Changing a minibinder against the N-acetyltransferase GCN5

The target, GCN5 from Enterobacteriaceae: MTQPQTSSRSQADAGEDLSVLLPDREVRIAGESVTIREYTLQDALTLHALLAPVVEALASVTENAWASYDAVEAVLASQHDAVIPLVAHSISRSPAFVAGLSGSEGMTLMDWWWSVNRHFFMNAVIRRLVCRQVTASASAGSSRSSSGPAPLPED

The starting binder, 64 residues long: MSKKQFIQILKLVALSLIFSLPRMSYEELKEEFIKEVKEYVGDLSEEQMEIADEGFEEFVKANQ

A model of the two together, with the target as the first chain:
Amino acid sequence: MTQPQTSSRSQADAGEDLSVLLPDREVRIAGESVTIREYTLQDALTLHALLAPVVEALASVTENAWASYDAVEAVLASQHDAVIPLVAHSISRSPAFVAGLSGSEGMTLMDWWWSVNRHFFMNAVIRRLVCRQVTASASAGSSRSSSGPAPLPED
Amino acid sequence: MSKKQFIQILKLVALSLIFSLPRMSYEELKEEFIKEVKEYVGDLSEEQMEIADEGFEEFVKANQ
């Protein structure tokens, strides 16, 4: 017994945690117990430089097409310089730990990392697509009205 | 909400579930998809439900 598993339940059970997120996921990776946590608002702000290119690429593959597993996997691969430290942050480990995983364990970790953070990324992508629509409308002729947040794309 | 806007939401929900494809049956994934759509937009009209059913089938086909 090399490591106590004390953290996997305490966030949700504390009752004092102001950010109630999707449940943490505890998995066995490389012989270790690894806990995967959803990004918070603070993470969104402090990790923005890493998140922005990933969110941009995800927006591009879903804007006019149904998401495919291969297309999303290709986006994450092409953004590996950002994805590796983002995954490392989500699990509270070094980027070197993540980069050194076997292919099979790395892909398992990537799948659970996405699952835990899926709402974070969905919300980031929709905000990005809304911004694209506002910009496109402004370029096309400036007939927009300014009531509330920018609308989703319209037909 | 326009039909185009609703379909965009469906595509985003599909994106959020993309890595659940290998871990869920078709029926489990559809249940989760509809649940997530309702969390985002609320109760679905009959027309919206038909669009969501068709959209889910297109999502699955894109990944065959």

The site is mostly helical, with a loop from target Asn64 to Ser68 that carries Trp66. The binder's first helix lays Leu15, Ile18 and Phe19 against a largely hydrophobic surface including target Tyr69, Val72, Trp114 and Val125. Its second helix faces target Arg118 and His119, and its third meets the loop. All structures and binding effects here come from computation, not laboratory measurement.

The first mutant combines I18Y and N63D. Binder Ile18 lies against target Ala67, Ser68, Tyr69, Val72 and Trp114, while binder Asn63 hydrogen-bonds to the backbone there. The predicted outcome is a large loss of affinity. The tyrosine keeps only target Ser68 and Tyr69, and the aspartate loses the hydrogen bonds. The ring may be too bulky, and aspartate cannot donate to a carbonyl.

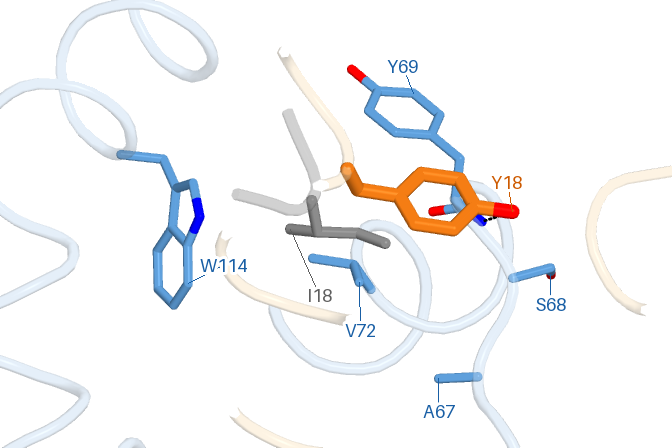
I18Y beside target Tyr69, Val72 and Trp114, with the old side chain gray, the new one orange and target residues blue. Only one of the repeated predictions is pictured each time, with dashes for its possible hydrogen bonds; the text goes by what most predictions agree on, which may be fewer bonds.

I7V changes a binder isoleucine that grazes target Trp66, and I18P replaces that same hydrophobic Ile18. As a result, much predicted affinity is lost. The pose shifts, the valine makes no lasting contact, and the proline meets target Arg118 instead. Proline probably both distorts the helix and leaves the old niche unfilled.

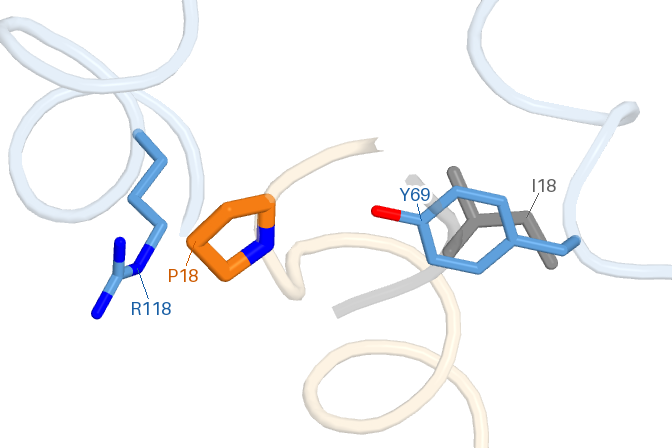
I18P with target Tyr69 and Arg118, the old binder overlaid on the new pose.

Next come R23F, E58R and A62G. Binder Arg23 rests on target Trp112, binder Glu58 hydrogen-bonds to target Trp66, and binder Ala62 skims the loop. Modelled against the target, this mutant loses affinity. The phenylalanine reaches target Asp111 and Trp112, but the new arginine touches Trp66 without the hydrogen bond. Glycine may also loosen the third helix.

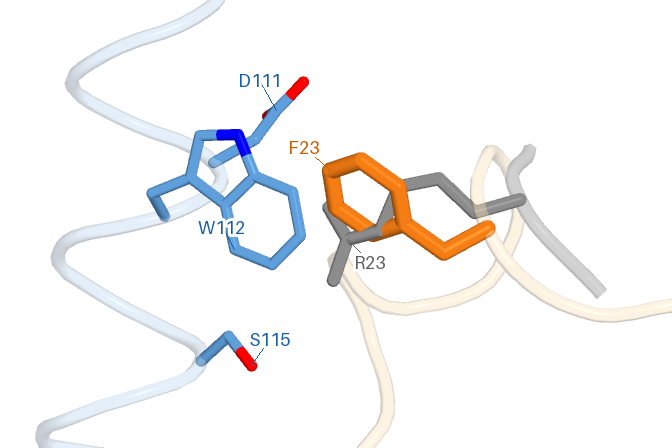
R23F near target Asp111 and Trp112.

K4R alters a binder lysine touching the target's tail, while E32D and E36R alter the binder glutamates paired with target Arg118. Incorporating them is predicted to reduce affinity sharply. Binder Arg4 loses the tail and Asp32 keeps its salt bridge. Binder Arg36 touches target His119 and Met122, but puts positive charge near Arg118, a plausible cost.

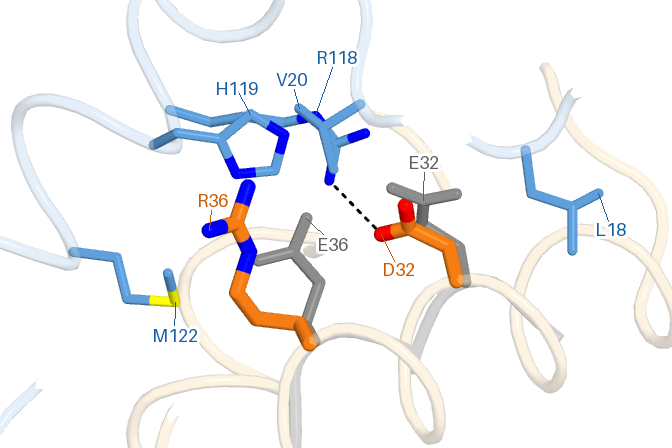
E36R and E32D around target Arg118, His119 and Met122, the old binder overlaid on the new pose.

In Q8R with A14Q, the outgoing glutamine hydrogen-bonds to the backbone of target Thr62, and the alanine sits against target Trp66. Computed affinity falls far below the best design so far. The arginine finds no stable partner. The new glutamine still touches Trp66, but binder Leu15 and Ile18 lose contacts, suggesting that the helix seats differently.

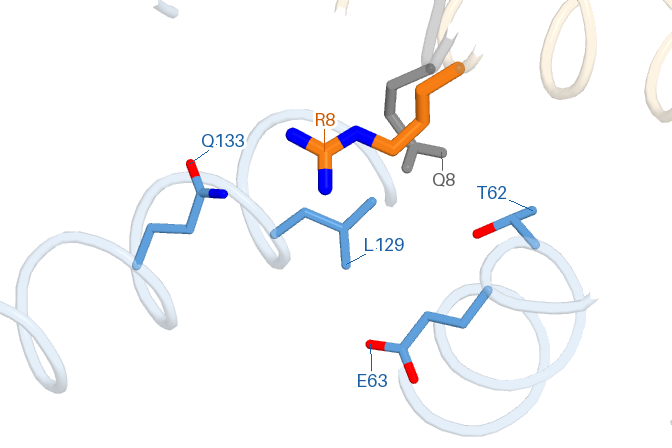
Q8R near target Thr62, Glu63 and Leu129.

A14Q returns with R23L and E58D, changing binder residues that touch target Trp66, Trp112 and Trp66 again, respectively. The prediction is a large loss of affinity. The leucine keeps Trp112, but the shorter aspartate no longer reaches Trp66. Both A14Q mutants also separate binder Ile18 from target Ala67, so glutamine may crowd the loop.

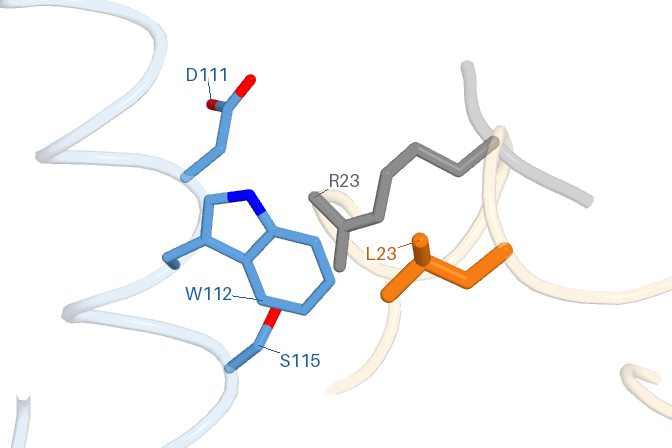
R23L beside target Asp111 and Trp112.

E36S replaces a binder glutamate bonded to target Arg118 and His119, and F59Y a phenylalanine against target Trp66. With these changes, predicted affinity is essentially neither gained nor lost. The serine only grazes Arg118, and the tyrosine keeps Trp66. This salt bridge seems dispensable, perhaps because binder Glu32 remains and Ser16 now bonds to Arg118.

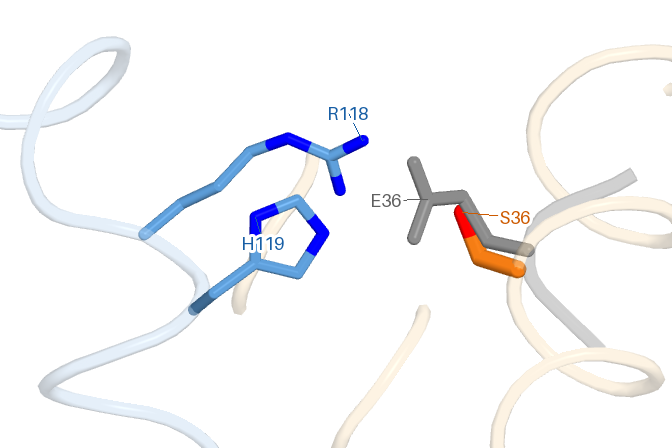
E36S with target Arg118 and His119.

R23E and E58Y change the binder's partners for target Trp112 and Trp66. Against the target, the model shows a loss in affinity. The new glutamate sits close to target Asp111, where like charges probably repel. The tyrosine touches Trp66 without hydrogen-bonding to it.

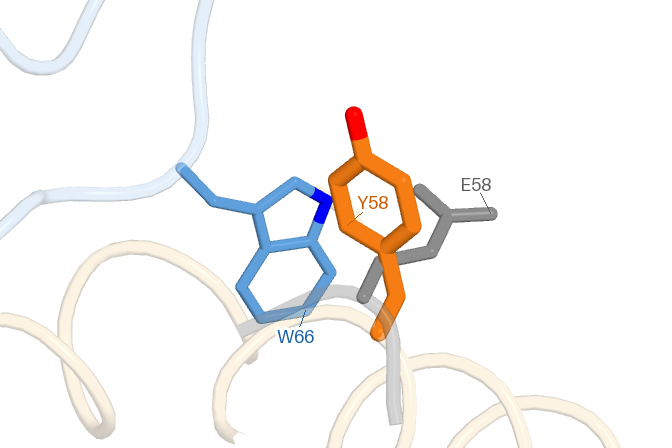
E58Y beside target Trp66.

Now consider S16M, F19L and E36D. Binder Ser16 lies against target Arg118 and Met122, binder Phe19 spans target Tyr69, Val72, Leu76, Asp111 and Trp114, and binder Glu36 pairs with Arg118. Incorporating these should leave modelled affinity about unchanged. The methionine adds target Phe121, the leucine gives up Val72 and Asp111, and the aspartate keeps the salt bridge. Gains and losses may cancel.

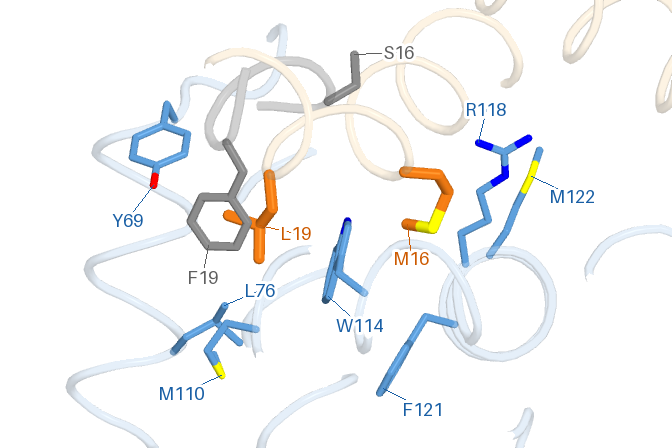
F19L and S16M among target Tyr69, Leu76, Trp114, Phe121 and Met122.

Q5I, K11A and S16T replace binder residues touching, in turn, target Leu152, the Ala65 and Trp66 pair, and Arg118 and Met122. Predicted affinity drops far below the best design so far. The model cannot place this binder reliably, so there are no contacts to explain the result.

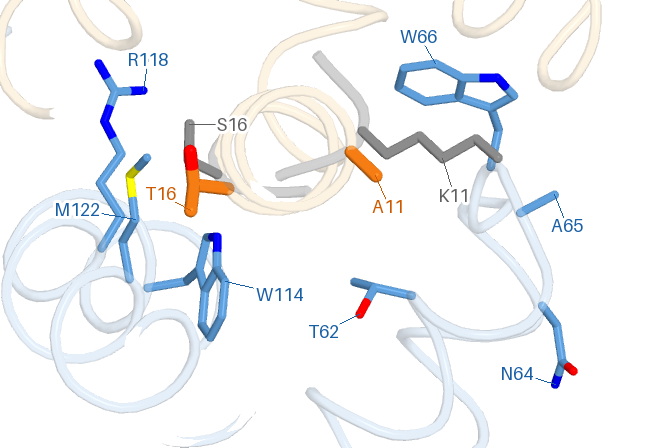
S16T and K11A with target Ala65, Trp66, Arg118 and Met122.

K11R and F59W change binder Lys11, against target Ala65 and Trp66, and binder Phe59, also against Trp66. The predicted outcome is a gain of affinity, and both changes are carried forward. The arginine adds target Asn64 and hydrogen-bonds to the backbone of target Glu63. The tryptophan keeps Trp66 and bonds to the backbone of target Ala67. Together they probably hold the loop more firmly, each offering a donor to exposed backbone.

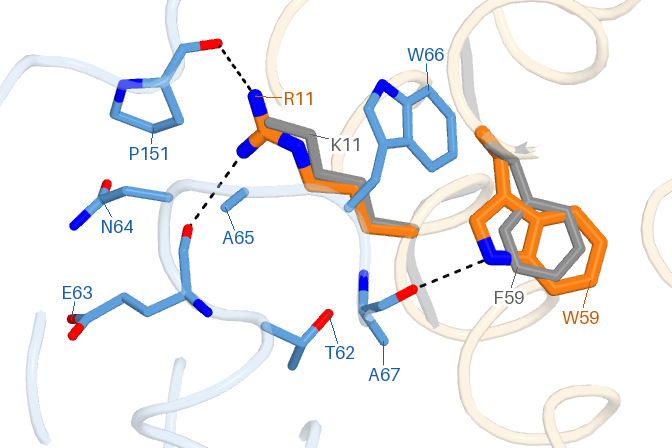
K11R and F59W around target Glu63 to Ala67, the old binder overlaid on the new pose.

On this new base come L10F, L17F and E58D. Binder Leu10 and Glu58 contact target Trp66, while binder Leu17 brushes target Arg118. As a result, predicted affinity falls steeply. The new rings touch those same partners, but the aspartate again loses Trp66, and binder Asn63 loses its bond to target Ala67. A weakened hold on the loop may contribute.

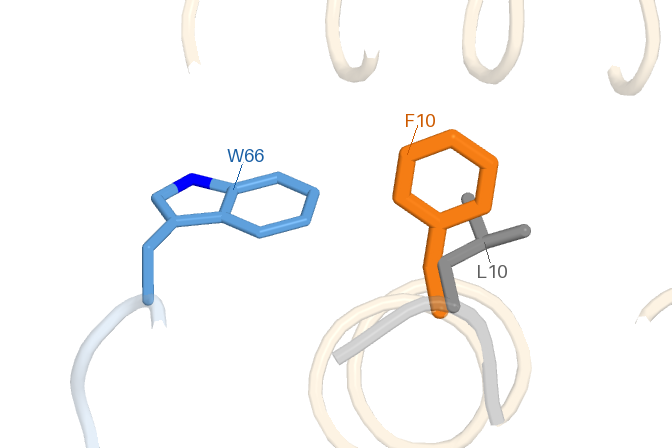
L10F beside target Trp66.

Another mutant carries Q5M, L12A and Y40L. Binder Gln5 now has no lasting contact, Leu12 lies on target Met122, Val125 and Ile126, and binder Tyr40 touches target Met122, Asn123 and Ile126. Modelled against the target, it gains affinity, and all three changes are kept. The methionine reaches target Val130 and Gln133, the alanine retains only Ile126, and the leucine only Met122. Smaller side chains may let the helices settle, since binder Gln8 and Ser16 pick up hydrogen bonds, but no single change can be credited.

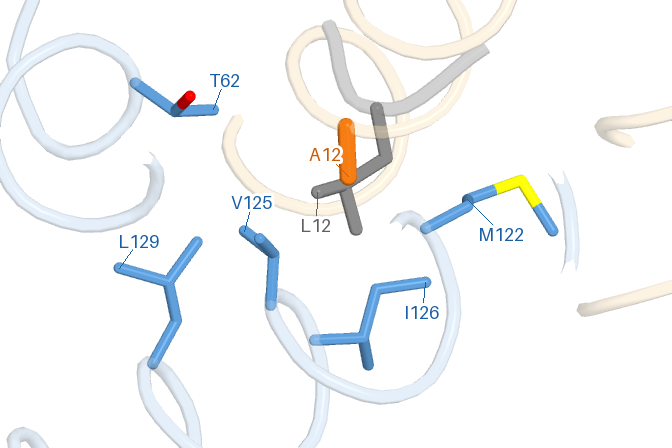
L12A facing target Met122, Val125 and Ile126.

M5I replaces that methionine on target Val130 and Gln133, and E32L a binder glutamate paired with target Arg118. Incorporating them is not expected to alter affinity appreciably. The isoleucine keeps only Gln133, and the leucine hardly reaches Arg118. Binder Glu36 presumably supplies enough counter-charge.

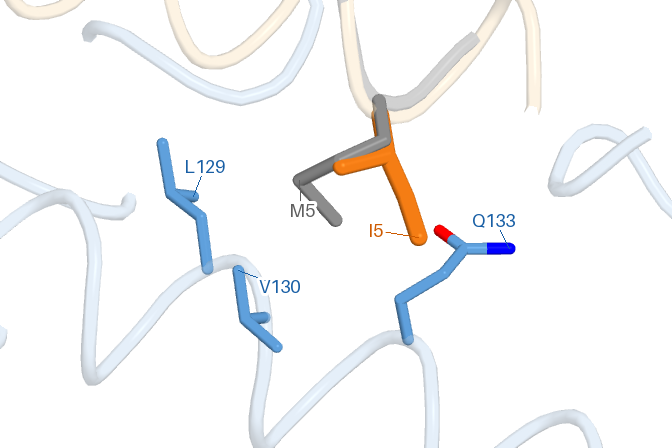
M5I near target Val130 and Gln133.

E36L, L40F and E58L change binder Glu36 at target Arg118 and His119, binder Leu40 at target Met122, and binder Glu58 at target Trp66. Computed affinity is lower than for the best design so far. Binder Leu36 lies on His119 and Met122, the phenylalanine moves to target Ile126, and binder Leu58 loses Trp66. Shedding several polar bonds at once may outweigh the new hydrophobic contact.

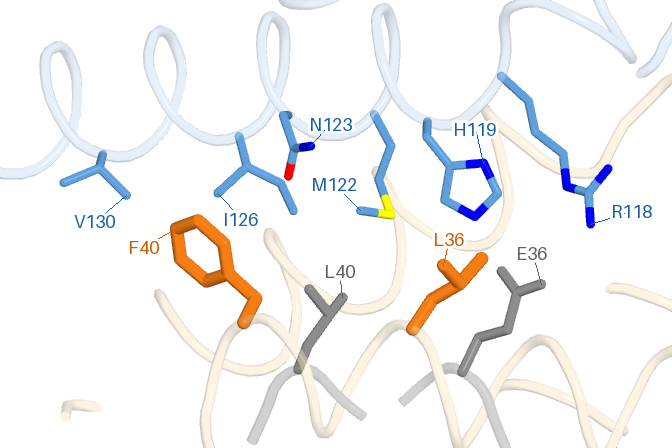
E36L and L40F near target Arg118, His119, Met122 and Ile126.

S16D replaces a binder serine hydrogen-bonded to target Arg118, and R23Y the arginine on target Trp112. The prediction is a loss of affinity. The aspartate gains a salt bridge to Arg118, but binder Glu36 lets go of target His119, and the tyrosine only skims target Asp111. An extra acid may crowd those already present.

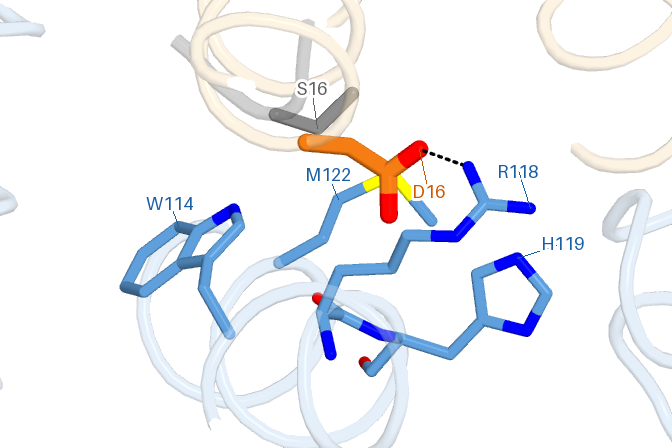
S16D among target Trp114, Arg118, His119 and Met122.

R11I changes the binder arginine lying along target Thr62 to Trp66, and F19W the phenylalanine on target Tyr69, Leu76 and Trp114. As a result, predicted affinity is lost. The tryptophan adds target Val72 and a hydrogen bond to Asp111, while the isoleucine gives up target Glu63 and Asn64. Reduced loop coverage could be responsible, though the larger ring may also fit poorly.

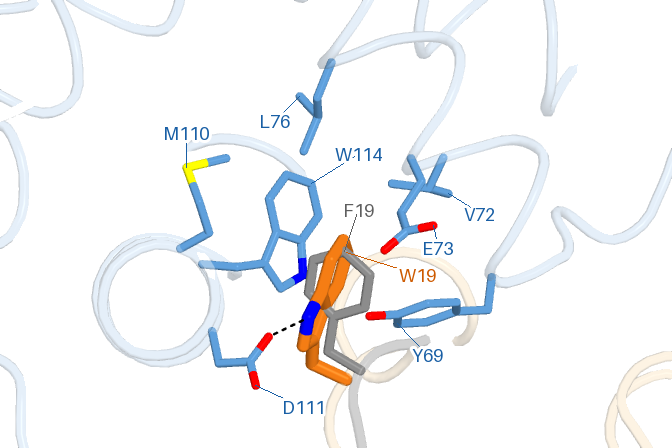
F19W among target Tyr69, Val72, Asp111 and Trp114.

R11Y, E58R and N63L replace binder residues hydrogen-bonded to target Glu63, Trp66 and Tyr69, respectively. Against the target, modelled affinity is about unchanged. All those bonds disappear, yet the tyrosine covers target Thr62 through Trp66, and binder Leu15 gains contacts. Broad packing can apparently stand in for the bonds, so none looks indispensable.

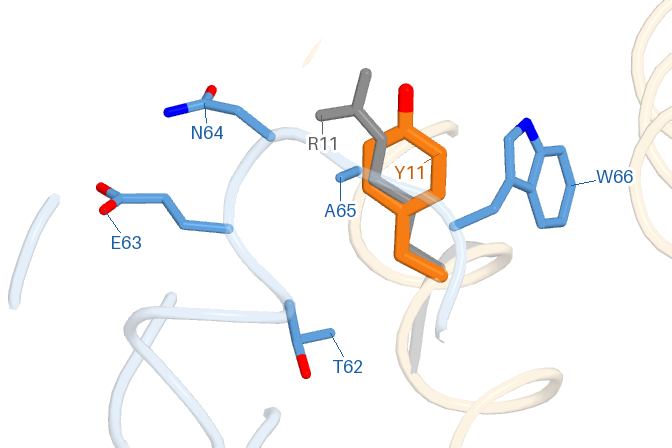
R11Y along target Thr62 to Trp66.

Q8A and S16T change binder residues hydrogen-bonded to target Glu63 and Arg118, and A14S the alanine against target Trp66. Incorporating them is predicted to reduce affinity. Both bonds go, and the new serine trades Trp66 for a bond to the backbone of target Ala67. Threonine's branch may fit badly where serine and methionine are tolerated, though it is never tried alone.

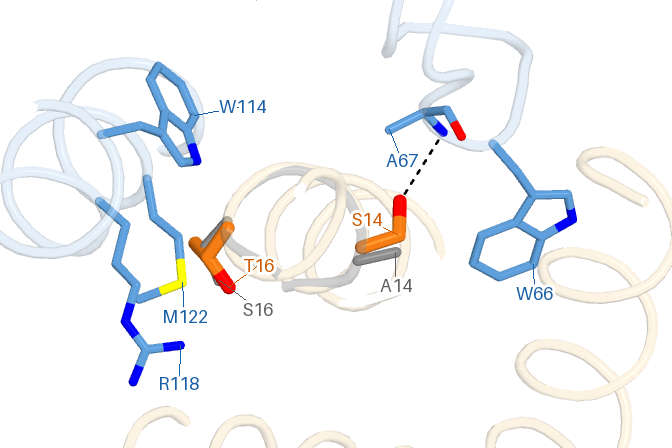
S16T and A14S with target Trp66, Ala67, Arg118 and Met122.

The best design overall carries Q5M, K11R, L12A, Y40L and F59W. Its modelled interface is confident, and it is predicted to bind far better than the start.

Its sequence: MSKKMFIQILRAVALSLIFSLPRMSYEELKEEFIKEVKELVGDLSEEQMEIADEGFEEWVKANQ

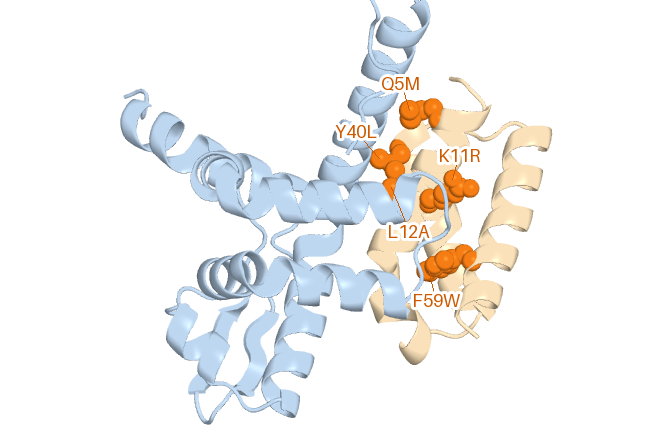
The final complex, with the target pale blue, the binder pale orange and changed side chains as orange spheres.

The predictions favor a hydrophobic first helix on the target surface around Tyr69, Val72 and Trp114, with binder Leu15, Ile18 and Phe19 at its center, though leucine can serve at 19. Around the target's Trp66 loop, they favor a long or broad side chain at binder position 11, arginine or tyrosine, with alanine at 14 and tryptophan at 59. Binder Gln8 and Glu58 are worth keeping, although the glutamate can be replaced in at least one combination.

Along the target helix from Met122 to Gln133, the favored binder set is Met5, Ala12 and Leu40, all nonpolar and none aromatic. Target Arg118 appears to want an acid at binder position 32 or 36, not necessarily both, with Ser16 nearby.

Since every mutant combines changes, the warnings are inferences. The predictions disfavor tyrosine or proline at binder position 18, glutamine at 14, threonine or aspartate at 16, and aspartate at 58. They also argue against positive charge facing target Arg118 and negative charge beside target Asp111.